User: What is the target, and where is its site?

Expert: It is a bacterial HPt domain-containing protein, possibly just one domain of it. The site is a mostly helical surface formed by two separate stretches of the chain.

User: The target sequence is: MEWVDRKVLQQLAEDIGPDMLPVVIAVFIEEVGEQLSQLRPLYEQGEWEALARVAHSMKSSCGSYGAMTSYQQVMALEMASKQADVAEAERQLQLLEASLPQVLAFLTDYQ

The starting binder is an antibody Fv: VH: QVQLQESGPGLVKPSETLSLTCSISGVSVSAVSWSWIRQSPGKGLEWIGYINPSGRPLYNPSLKSRLTISVDTSKNQFSLKITSVTAADTAVYYCASRSLGIKGTFAYWGQGTPVTVSS VL: EIVLTQSPATLSVSPGGRASLSCRASQSIGKALSWYQQKPGQAPRLVIYGASKRATDISPRFSGSRSGTDFNLTISRMQSGDFAVYFCQQNLILPYTFGQGTKLEIK

Structure prediction before any mutation:
């Protein structure tokens, strides 16, 4: 399974310069990794508005780097959070906890 | 250039609060993220948590309900508090920071301060 | 949480020899692995980061490698200052975690 669309990464490298790609990927890994660690606590505390805001930010980041499976999962998590749909939020959170570490691990090769 | 030094009581009674301070020189406490790491014979090296430049802490979930990490910019220091300590909290405590551009990799360490939890 | 398993627990090597230390991650972490050296009474010292990159002022006798989730630290031409405890550490996912250590001792 391809966790990241390489064509999106290639286009990003062309847009910003190939020497900058490792730099922006390092920032993505750090920021998204921190955001991932925030999701479970926010869900458990019932902080639906905050959970939706973090998911929204992660959605933008995932789309920009071609992580489309994670993009769909954070989009669904954002929607579930806005609706306080506990079961759907839990389902998407479990999927993200499985998928995002693999996205991040894949991206370390571009550092 | 960058130097970190831990300070605080070496002996803490069970159920009380462990309180440590890391003094930083050579760089502003606001410049990077700072971590607490401890080392014990039973659990080895354990990352406790960090505080980022915006002042927001992140904690190891195994300890989070008992932890407070905070920063004092006027003294160029950051601190650790662990409440309700037990013998399991006996360890050498290190403050540490990453090299610029390498998250979560600890290039700068204090010398460590031993803390014993005992009656 | 990502578990790092180091082997062997203790490795005996003659001065001038070659040591190879292993660290296995419980899941993929890409290149997000560091190695530290710790001598008695001292804080850990960063040796390798990014699986294979040497930290500042670290001898080229130290090298790191990766195959999937298996990581190795190799020290060639062992010198007296190389006998220490070595830890691996992952920095991909919070909480950051460390291996239990390999003691490298003189044979």
């Amino acid at each position: 399974m391809e966790w990241v669309d390489r064509k999106v990464l290639q286009q990003l490298a062309e847009d910003i310069g190939p020497d900058m790609l490792p730099v922006v990927i390092a920032v993505f890994i750090e920021e998204v990794g921190e955001q991932l660690s925030q999701l479970r606590p926010l869900y458990e505390q019932g902080e639906w508005e905050a959970l939706a805001r973090v998911a929204h930010s992660m959605k933008s980041s995932c789309g920009s780097y071609g992580a489309m499976t994670s993009y769909q999962q954070v989009m669904a998590l954002e929607m579930a959070s806005k609706q306080a749909d506990v079961a759907e939020a839990e389902r998407q959170l479990q999927l993200l906890e499985a998928s995002l570490p693999q996205v991040l691990a894949f991206l370390t090769d571009y550092q | 250039q960058v130097q970190l030094q831990e300070s605080g009581p070496g002996l803490v009674k069970p159920s009380e609060t462990l309180s440590l301070t890391c003094s930083i020189s050579g760089v502003s406490v606001s410049a990077v993220s700072w971590s607490w790491i401890r080392q014990s014979p039973g659990k080895g090296l354990e990352w406790i948590g960090y505080i980022n430049p915006s002042g927001r802490p992140l904690y190891n979930p195994s300890l989070k309900s008992r932890l407070t990490i905070s920063v004092d910019t006027s003294k160029n220091q950051f601190s650790l508090k662990i409440t309700s300590v037990t013998a399991a909290d006996t360890a050498v405590y290190y403050c540490a920071s990453r090299s610029l551009g390498i998250k979560g990799t600890f290039a700068y360490w204090g010398q460590g301060t031993p803390v014993t939890v005992s009656s | 949480e990502i578990v790092l398993t180091q082997s062997p627990a203790t490795l005996s090597v003659s001065p001038g020899g070659r040591a190879s230390l292993s660290c296995r991650a419980s899941q993929s972490i890409g290149k997000a692995l560091s190695w530290y050296q710790q001598k008695p009474g001292q804080a850990p010292r960063l040796v390798i980061y990014g699986a294979s990159k040497r930290a500042t002022d670290i001898s080229p006798r130290f090298s790191g490698s990766r195959s999937g989730t298996d990581f190795n630290l190799t020290i060639s031409r062992m010198q007296s200052g190389d006998f220490a405890v070595y830890f691996c550490q992952q920095n991909l996912i919070l909480p950051y975690t460390f291996g239990q250590g390999t003691k490298l001792e003189i044979k």

How do they meet?

Expert: All structures and binding outcomes here are computed, not measured. Numbering is sequential along each chain.

Heavy Y50 and L58 lie against target E34, and heavy K103 against target I29 and E30. Light L92, I93 and L94 cover target L104, A105, P101 and S37. Light K31 makes a backbone hydrogen bond to target T108, and light R66, in the framework, forms a salt bridge with target D109. This is the working design, and replacements carry forward only when they improve on it.

User: What happens with heavy Y50K, S54R and K103F?

Expert: The design ranks higher and becomes the working design. In CDR-H2, heavy Y50 hydrogen-bonds to target E34, whereas K50 forms salt bridges with target E30 and E34. Heavy position 54 has no lasting contact either way. In CDR-H3, heavy F103 rests on target A26 instead of I29 and E30, and heavy L58 picks up target Q38. A positive charge between glutamates plausibly helps, though its share is not isolated.

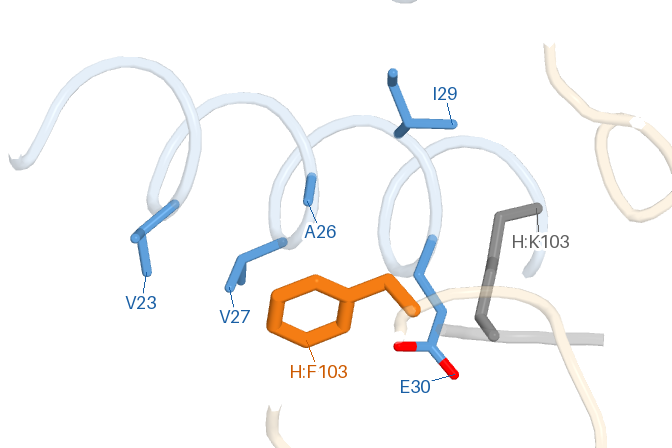
Heavy K103F near target A26, I29 and E30, with the old side chain gray, the new one orange and target residues blue. Here and below, any dashes link polar atoms that lie close in one sampled model; the text goes by what most predictions agree on, which may be fewer bonds.

User: And heavy R98K with light A32H?

Expert: That is a large predicted loss. Heavy R98, in CDR-H3, lies against target E30 and pairs with its charge, while light A32, in CDR-L1, grazes target T108. The variant cannot be placed reliably, so its contacts are unknown. Lysine may lack arginine's reach, or histidine may crowd a small space.

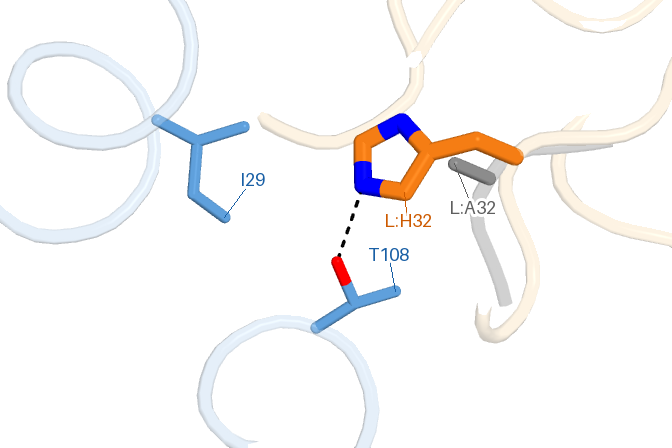
Light A32H beside target I29 and T108.

User: What about heavy L58K and F103P with light I93L?

Expert: It ranks far lower. In the working design, heavy L58 meets target E34 and Q38, heavy F103 meets target A26, and light I93 meets target P101. No dependable arrangement emerges for the variant. Lost hydrophobic packing or a proline-constrained CDR-H3 could be responsible.

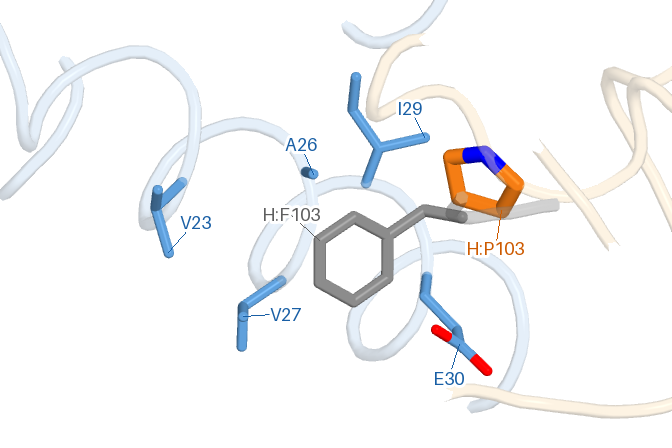
Heavy F103P with target A26, V27 and E30.

User: How do light L92F and Y96P fare?

Expert: Predicted affinity is much lower. Both sit in CDR-L3, where L92 fits against target L104 and A105, and Y96 brushes target E30. The new geometry is uncertain, but phenylalanine may be too bulky for that patch, and proline may distort the loop.

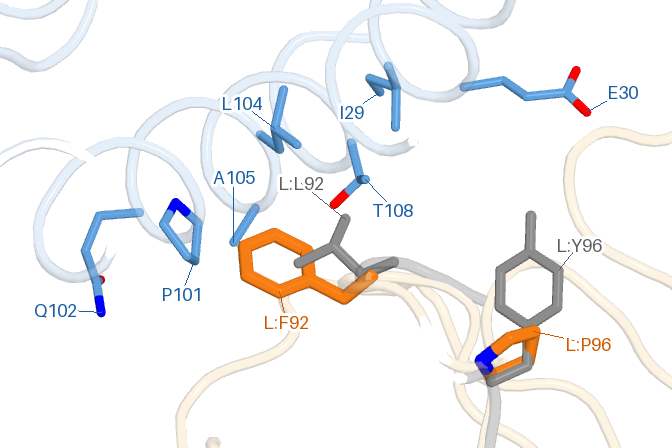
Light L92F and Y96P, overlaid on the working design's pose, near target E30, L104 and A105.

User: What do heavy L58G and light Y96M do?

Expert: The modelled interaction gets weaker. Glycine has no side chain to replace heavy L58's packing on target E34 and Q38, and light M96 loses the faint touch on target E30. Hydrogen bonds appear from heavy S33 to target E30 and from heavy N52 to target E34, but apparently do not compensate.

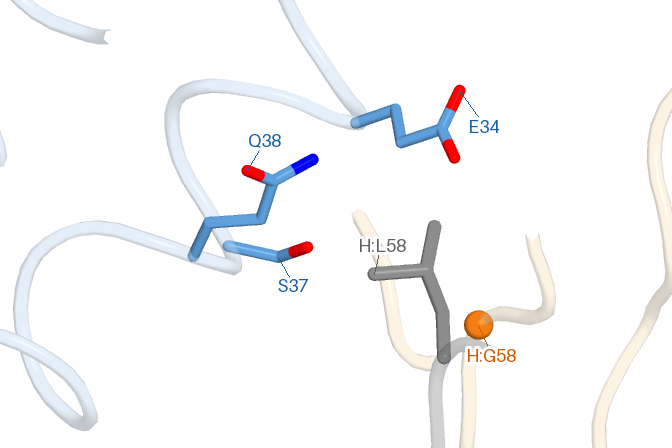
Heavy L58G beside target E34, S37 and Q38.

User: And heavy S33L with R98E?

Expert: This comes out far behind in the prediction, with no trustworthy placement. Heavy E98 puts a negative charge where arginine pairs with target E30, so repulsion is a likely cause. Heavy S33, in CDR-H1, only skims target E30 and E34, and a larger, nonpolar leucine may also suit those acids poorly.

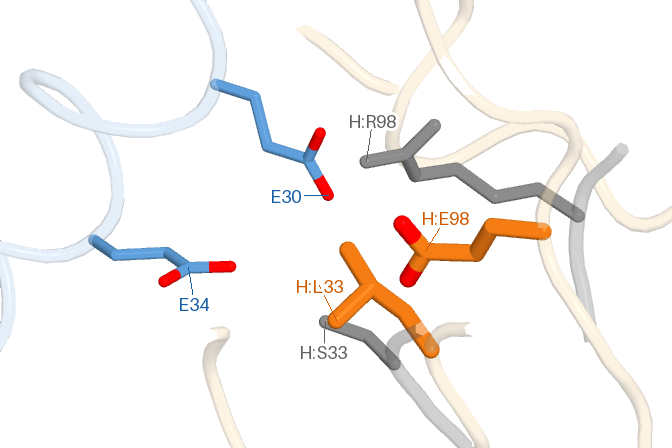
Heavy R98E and S33L, overlaid on the working design's pose, near target E30 and E34.

User: What follows from heavy K50Y and F103P?

Expert: A predicted loss. Heavy Y50 trades the salt bridges to target E30 and E34 for a hydrogen bond and packing with E34. Heavy P103 lies on target E30 instead of A26. Heavy N52 gains a hydrogen bond to target E34, while heavy L58 leaves target Q38. This fits a preference for lysine at heavy 50, although proline may contribute.

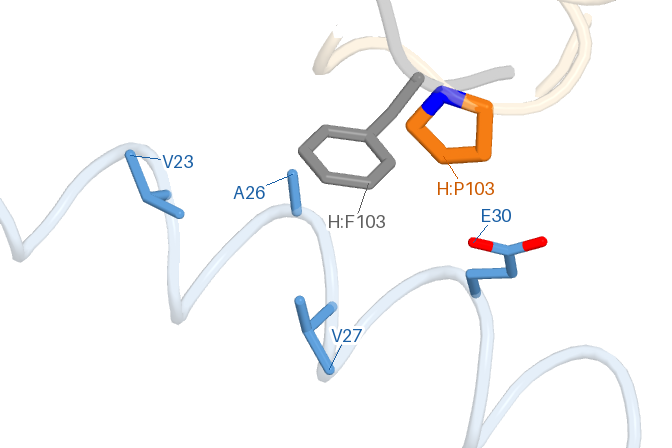
Heavy F103P near target A26 and E30.

User: How about light G30W and L94N?

Expert: The design ranks much lower, and its position on the target is unresolved. Light G30 sits at the edge of target A105, T108 and D109, where tryptophan may not fit. Light L94 leans on target E34 and S37, packing that a polar asparagine might not preserve.

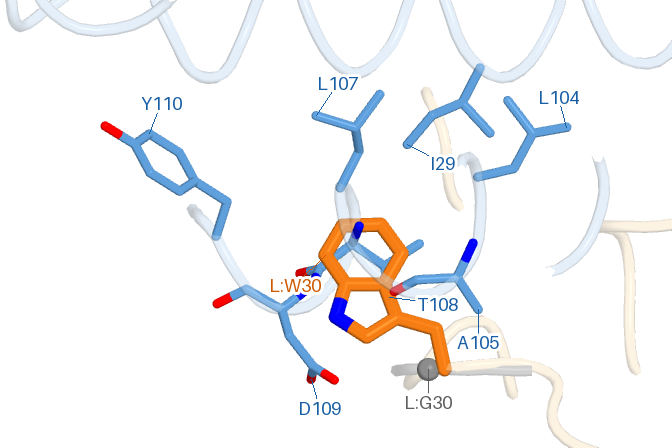
Light G30W, overlaid on the working design's pose, near target A105, T108 and D109.

User: What about light S28A and I93L?

Expert: Predicted affinity is higher, and both replacements join the working design. Light A28 still grazes target A105 but no longer Q102. Light L93 rests on target P101, as isoleucine does. Leucine's different branching may fit the proline ring better, but the contacts do not explain the gain.

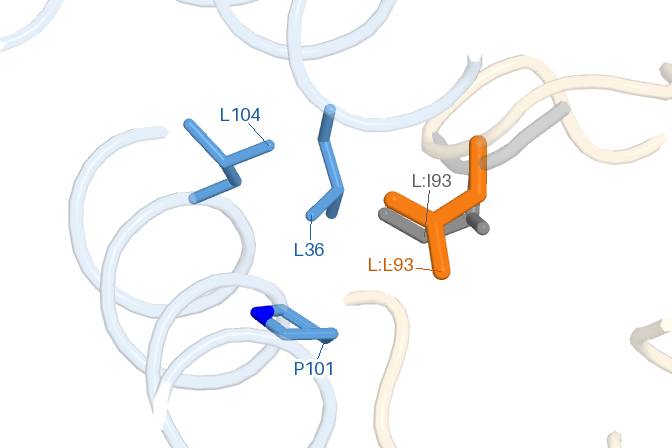
Light I93L with target L36, P101 and L104.

User: And heavy V32A with L58I?

Expert: It ranks about the same, so neither is kept. Heavy position 32 has no stable contact before or after. Heavy I58 keeps target E34 but lets go of Q38, suggesting that the latter contact is dispensable.

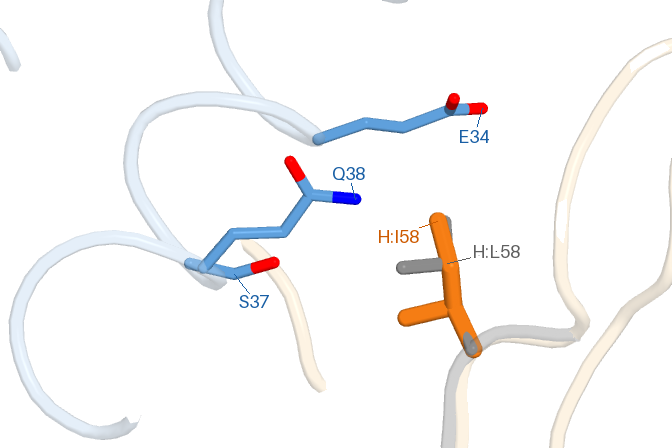
Heavy L58I beside target E34, S37 and Q38.

User: What happens with heavy R56S and light A28S?

Expert: Predicted affinity is essentially unchanged. Heavy R56, in CDR-H2, only brushes target Q38, and serine loses that touch. Light position 28 grazes target A105 either way. Tolerating serine there hints that light I93L matters more to the earlier gain, though the heavy replacement clouds the comparison.

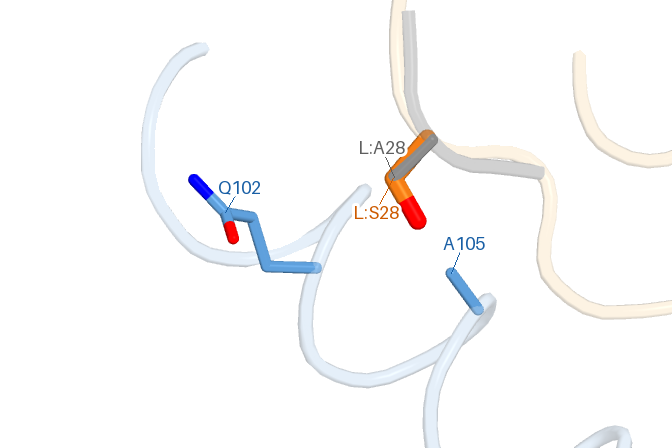
Light A28S near target Q102 and A105.

User: How do light A28T and I29L compare?

Expert: They come out level in the prediction. Light T28 adds a faint touch on target Q102 to that on A105, and light position 29 stays marginally in contact with target A105 and T108. Heavy F103 loses packing it has on target E30 in the working design, and light R66 loses its salt bridge to target D109, without evident net cost.

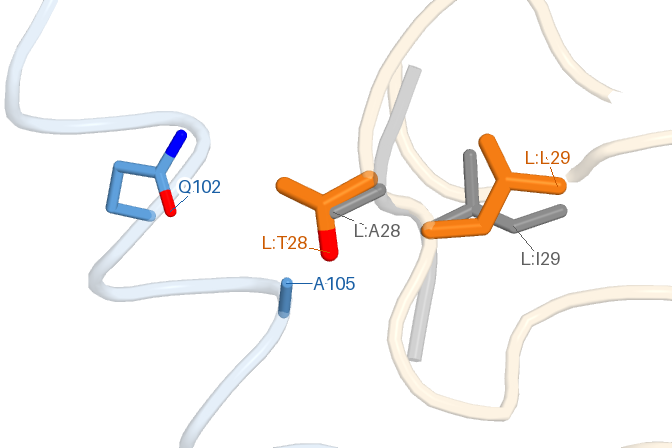
Light I29L and A28T near target Q102 and A105.

User: What about heavy A31S and G101L with light A28S?

Expert: This design ranks lower. Neither heavy position holds the target before or after, and light S28 still skims target A105. Heavy L58 loses target Q38, but that loss is tolerated with heavy I58. The contacts offer little explanation; perhaps CDR-H3 benefits from glycine's flexibility.

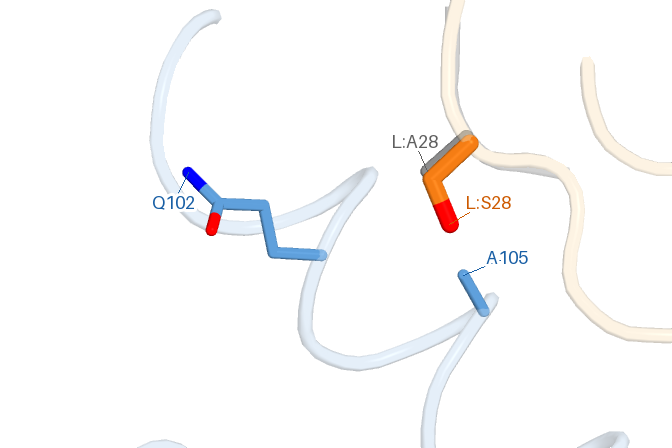
Light A28S alongside target Q102 and A105.

User: And heavy P57T with T105A?

Expert: That is a predicted gain, and both carry forward. Neither position engages the target directly, before or after, but their neighbours change. Heavy R54 and R56 gain salt bridges to target E31, and heavy N52 hydrogen-bonds to target E34. Meanwhile heavy L58 leaves target Q38, and heavy F103 leaves target A26 and E30. Removing proline may let CDR-H2 turn its arginines toward the acids, although the CDR-H3 replacement could also matter.

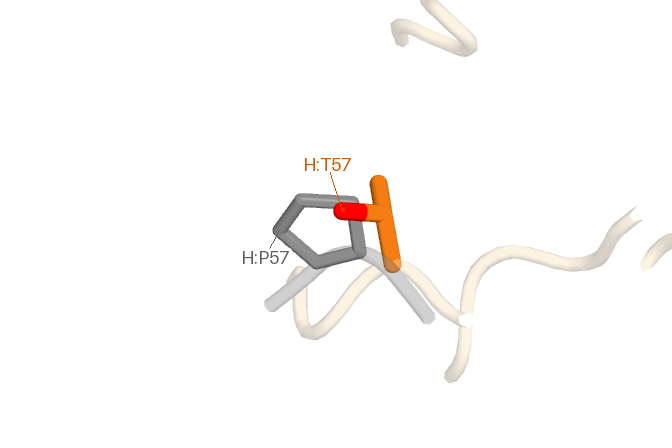
Heavy P57T, with no target residue close enough to be drawn.

User: What do heavy R98Y and light I29V and K31R do?

Expert: The modelled interaction gets much weaker. Heavy Y98 lies against target E30 but cannot keep the salt bridge. Light V29 grazes the same residues as isoleucine. Light R31 retains its hold on target T108, adds a hydrogen bond to that residue's backbone, and exchanges packing on target D109 for a salt bridge. Heavy S33 gains a hydrogen bond to target E30, and heavy F103 loses its current partner, target Q111. Losing heavy R98 probably outweighs the additions.

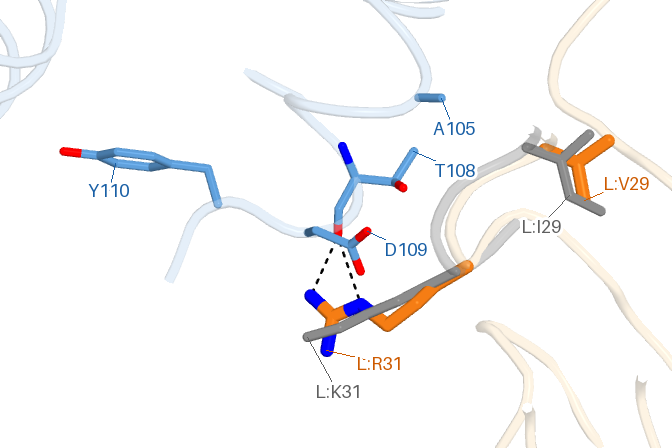
Light K31R and I29V near target A105, T108 and D109.

User: How about heavy R56K with light L92F?

Expert: It ranks far lower, with no reliable bound structure. In the working design, heavy R56 now forms salt bridges with target E31 and E34, which lysine's smaller charged group may not span. Light L92F again puts a ring where leucine fits target L104 and A105. Its recurrence in large predicted losses makes it suspect, though it never appears alone.

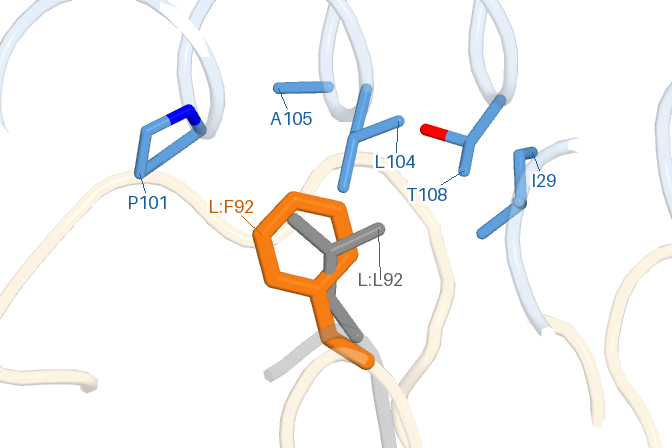
Light L92F with target P101, L104 and A105.

User: And heavy K50Y, R56S and F103P?

Expert: Predicted affinity is far lower. Heavy Y50 offers target E34 a hydrogen bond and packing in place of the salt bridges to E30 and E34, and heavy S56 gives up those to target E31 and E34. Heavy P103 leaves target Q111 and just reaches A26, while heavy L100 loses target V27 and E30. Heavy R56S is tolerated in an earlier design where the arginine is barely engaged, so its cost probably depends on the surrounding loop.

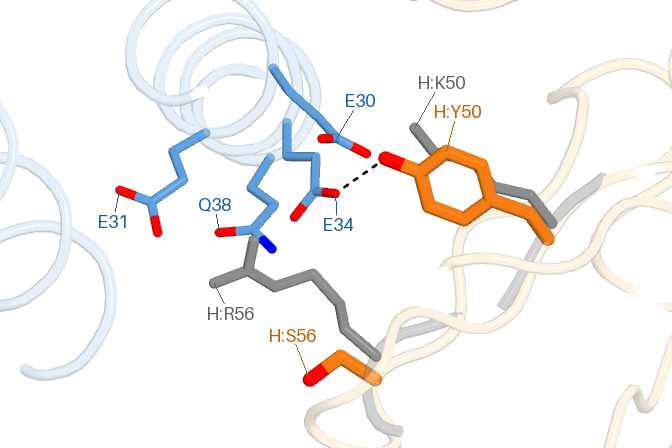
Heavy K50Y and R56S near target E30, E31 and E34.

User: What happens with light I29M and L94H?

Expert: The design comes out far behind in the prediction. Light M29 keeps the marginal contacts with target A105 and T108. Light H94 still meets target E34 but loses leucine's packing on S37. A rigid, polar ring may fit poorly there, though so small a contact change hardly explains the size of the loss.

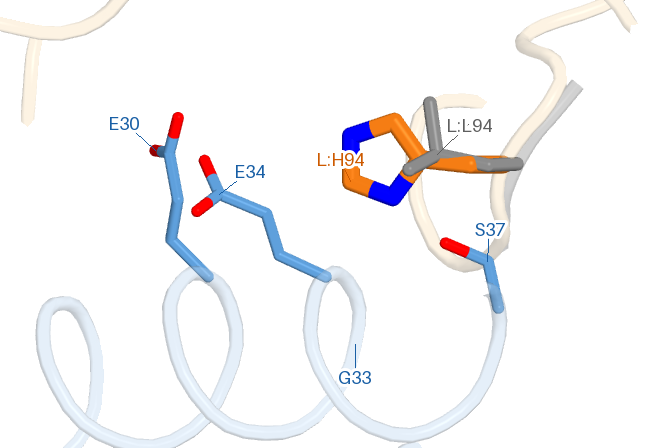
Light L94H beside target G33, E34 and S37.

User: Which design is best overall?

Expert: The one carrying heavy Y50K, S54R, P57T, K103F and T105A with light S28A and I93L. It ranks far higher than the start, and its interface is predicted with confidence.

Its sequence is: VH: QVQLQESGPGLVKPSETLSLTCSISGVSVSAVSWSWIRQSPGKGLEWIGKINPRGRTLYNPSLKSRLTISVDTSKNQFSLKITSVTAADTAVYYCASRSLGIFGAFAYWGQGTPVTVSS VL: EIVLTQSPATLSVSPGGRASLSCRASQAIGKALSWYQQKPGQAPRLVIYGASKRATDISPRFSGSRSGTDFNLTISRMQSGDFAVYFCQQNLLLPYTFGQGTKLEIK

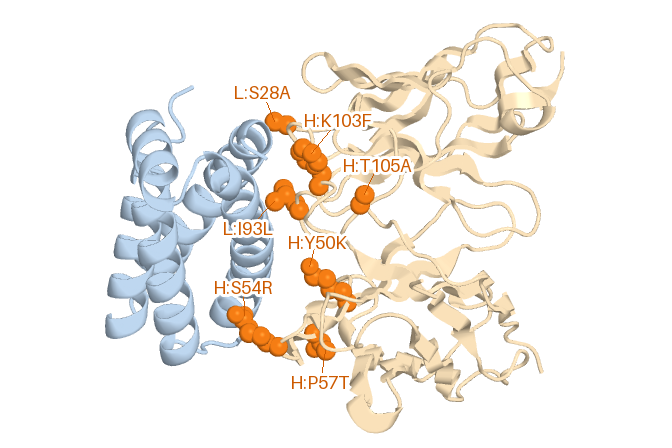
The whole final complex, with the target pale blue, the binder pale orange and side chains that differ from the start as orange spheres.

User: So what does this target want from a binder?

Expert: The predictions favor positive charge facing the target's acidic helix: heavy R98 at target E30, heavy K50 between target E30 and E34, heavy R54 at target E31, and heavy R56 at target E31 and E34. Heavy N52 adds a hydrogen bond. Residues outside the interface seem to help arrange this, since the target E31 bridges appear with heavy T57 and A105.

Around those charges, they favor hydrophobic packing: leucine or isoleucine at heavy 58 against target E34, heavy L100 on target A26, V27 and E30, and heavy F103 by target Q111. Leucines also suit CDR-L3, with light L92 on target L104 and A105, light L93 on target P101, and light L94 on target E34 and S37. Light K31 and R66 meet target T108 and D109.

The predictions disfavor designs that replace heavy R98 or K50, put proline at heavy 103 or light 96, add aromatic bulk at light 30, 32 or 92, or make light 94 polar. Each of those replacements comes with others, so the warnings are firmest where the pattern repeats, above all at heavy R98.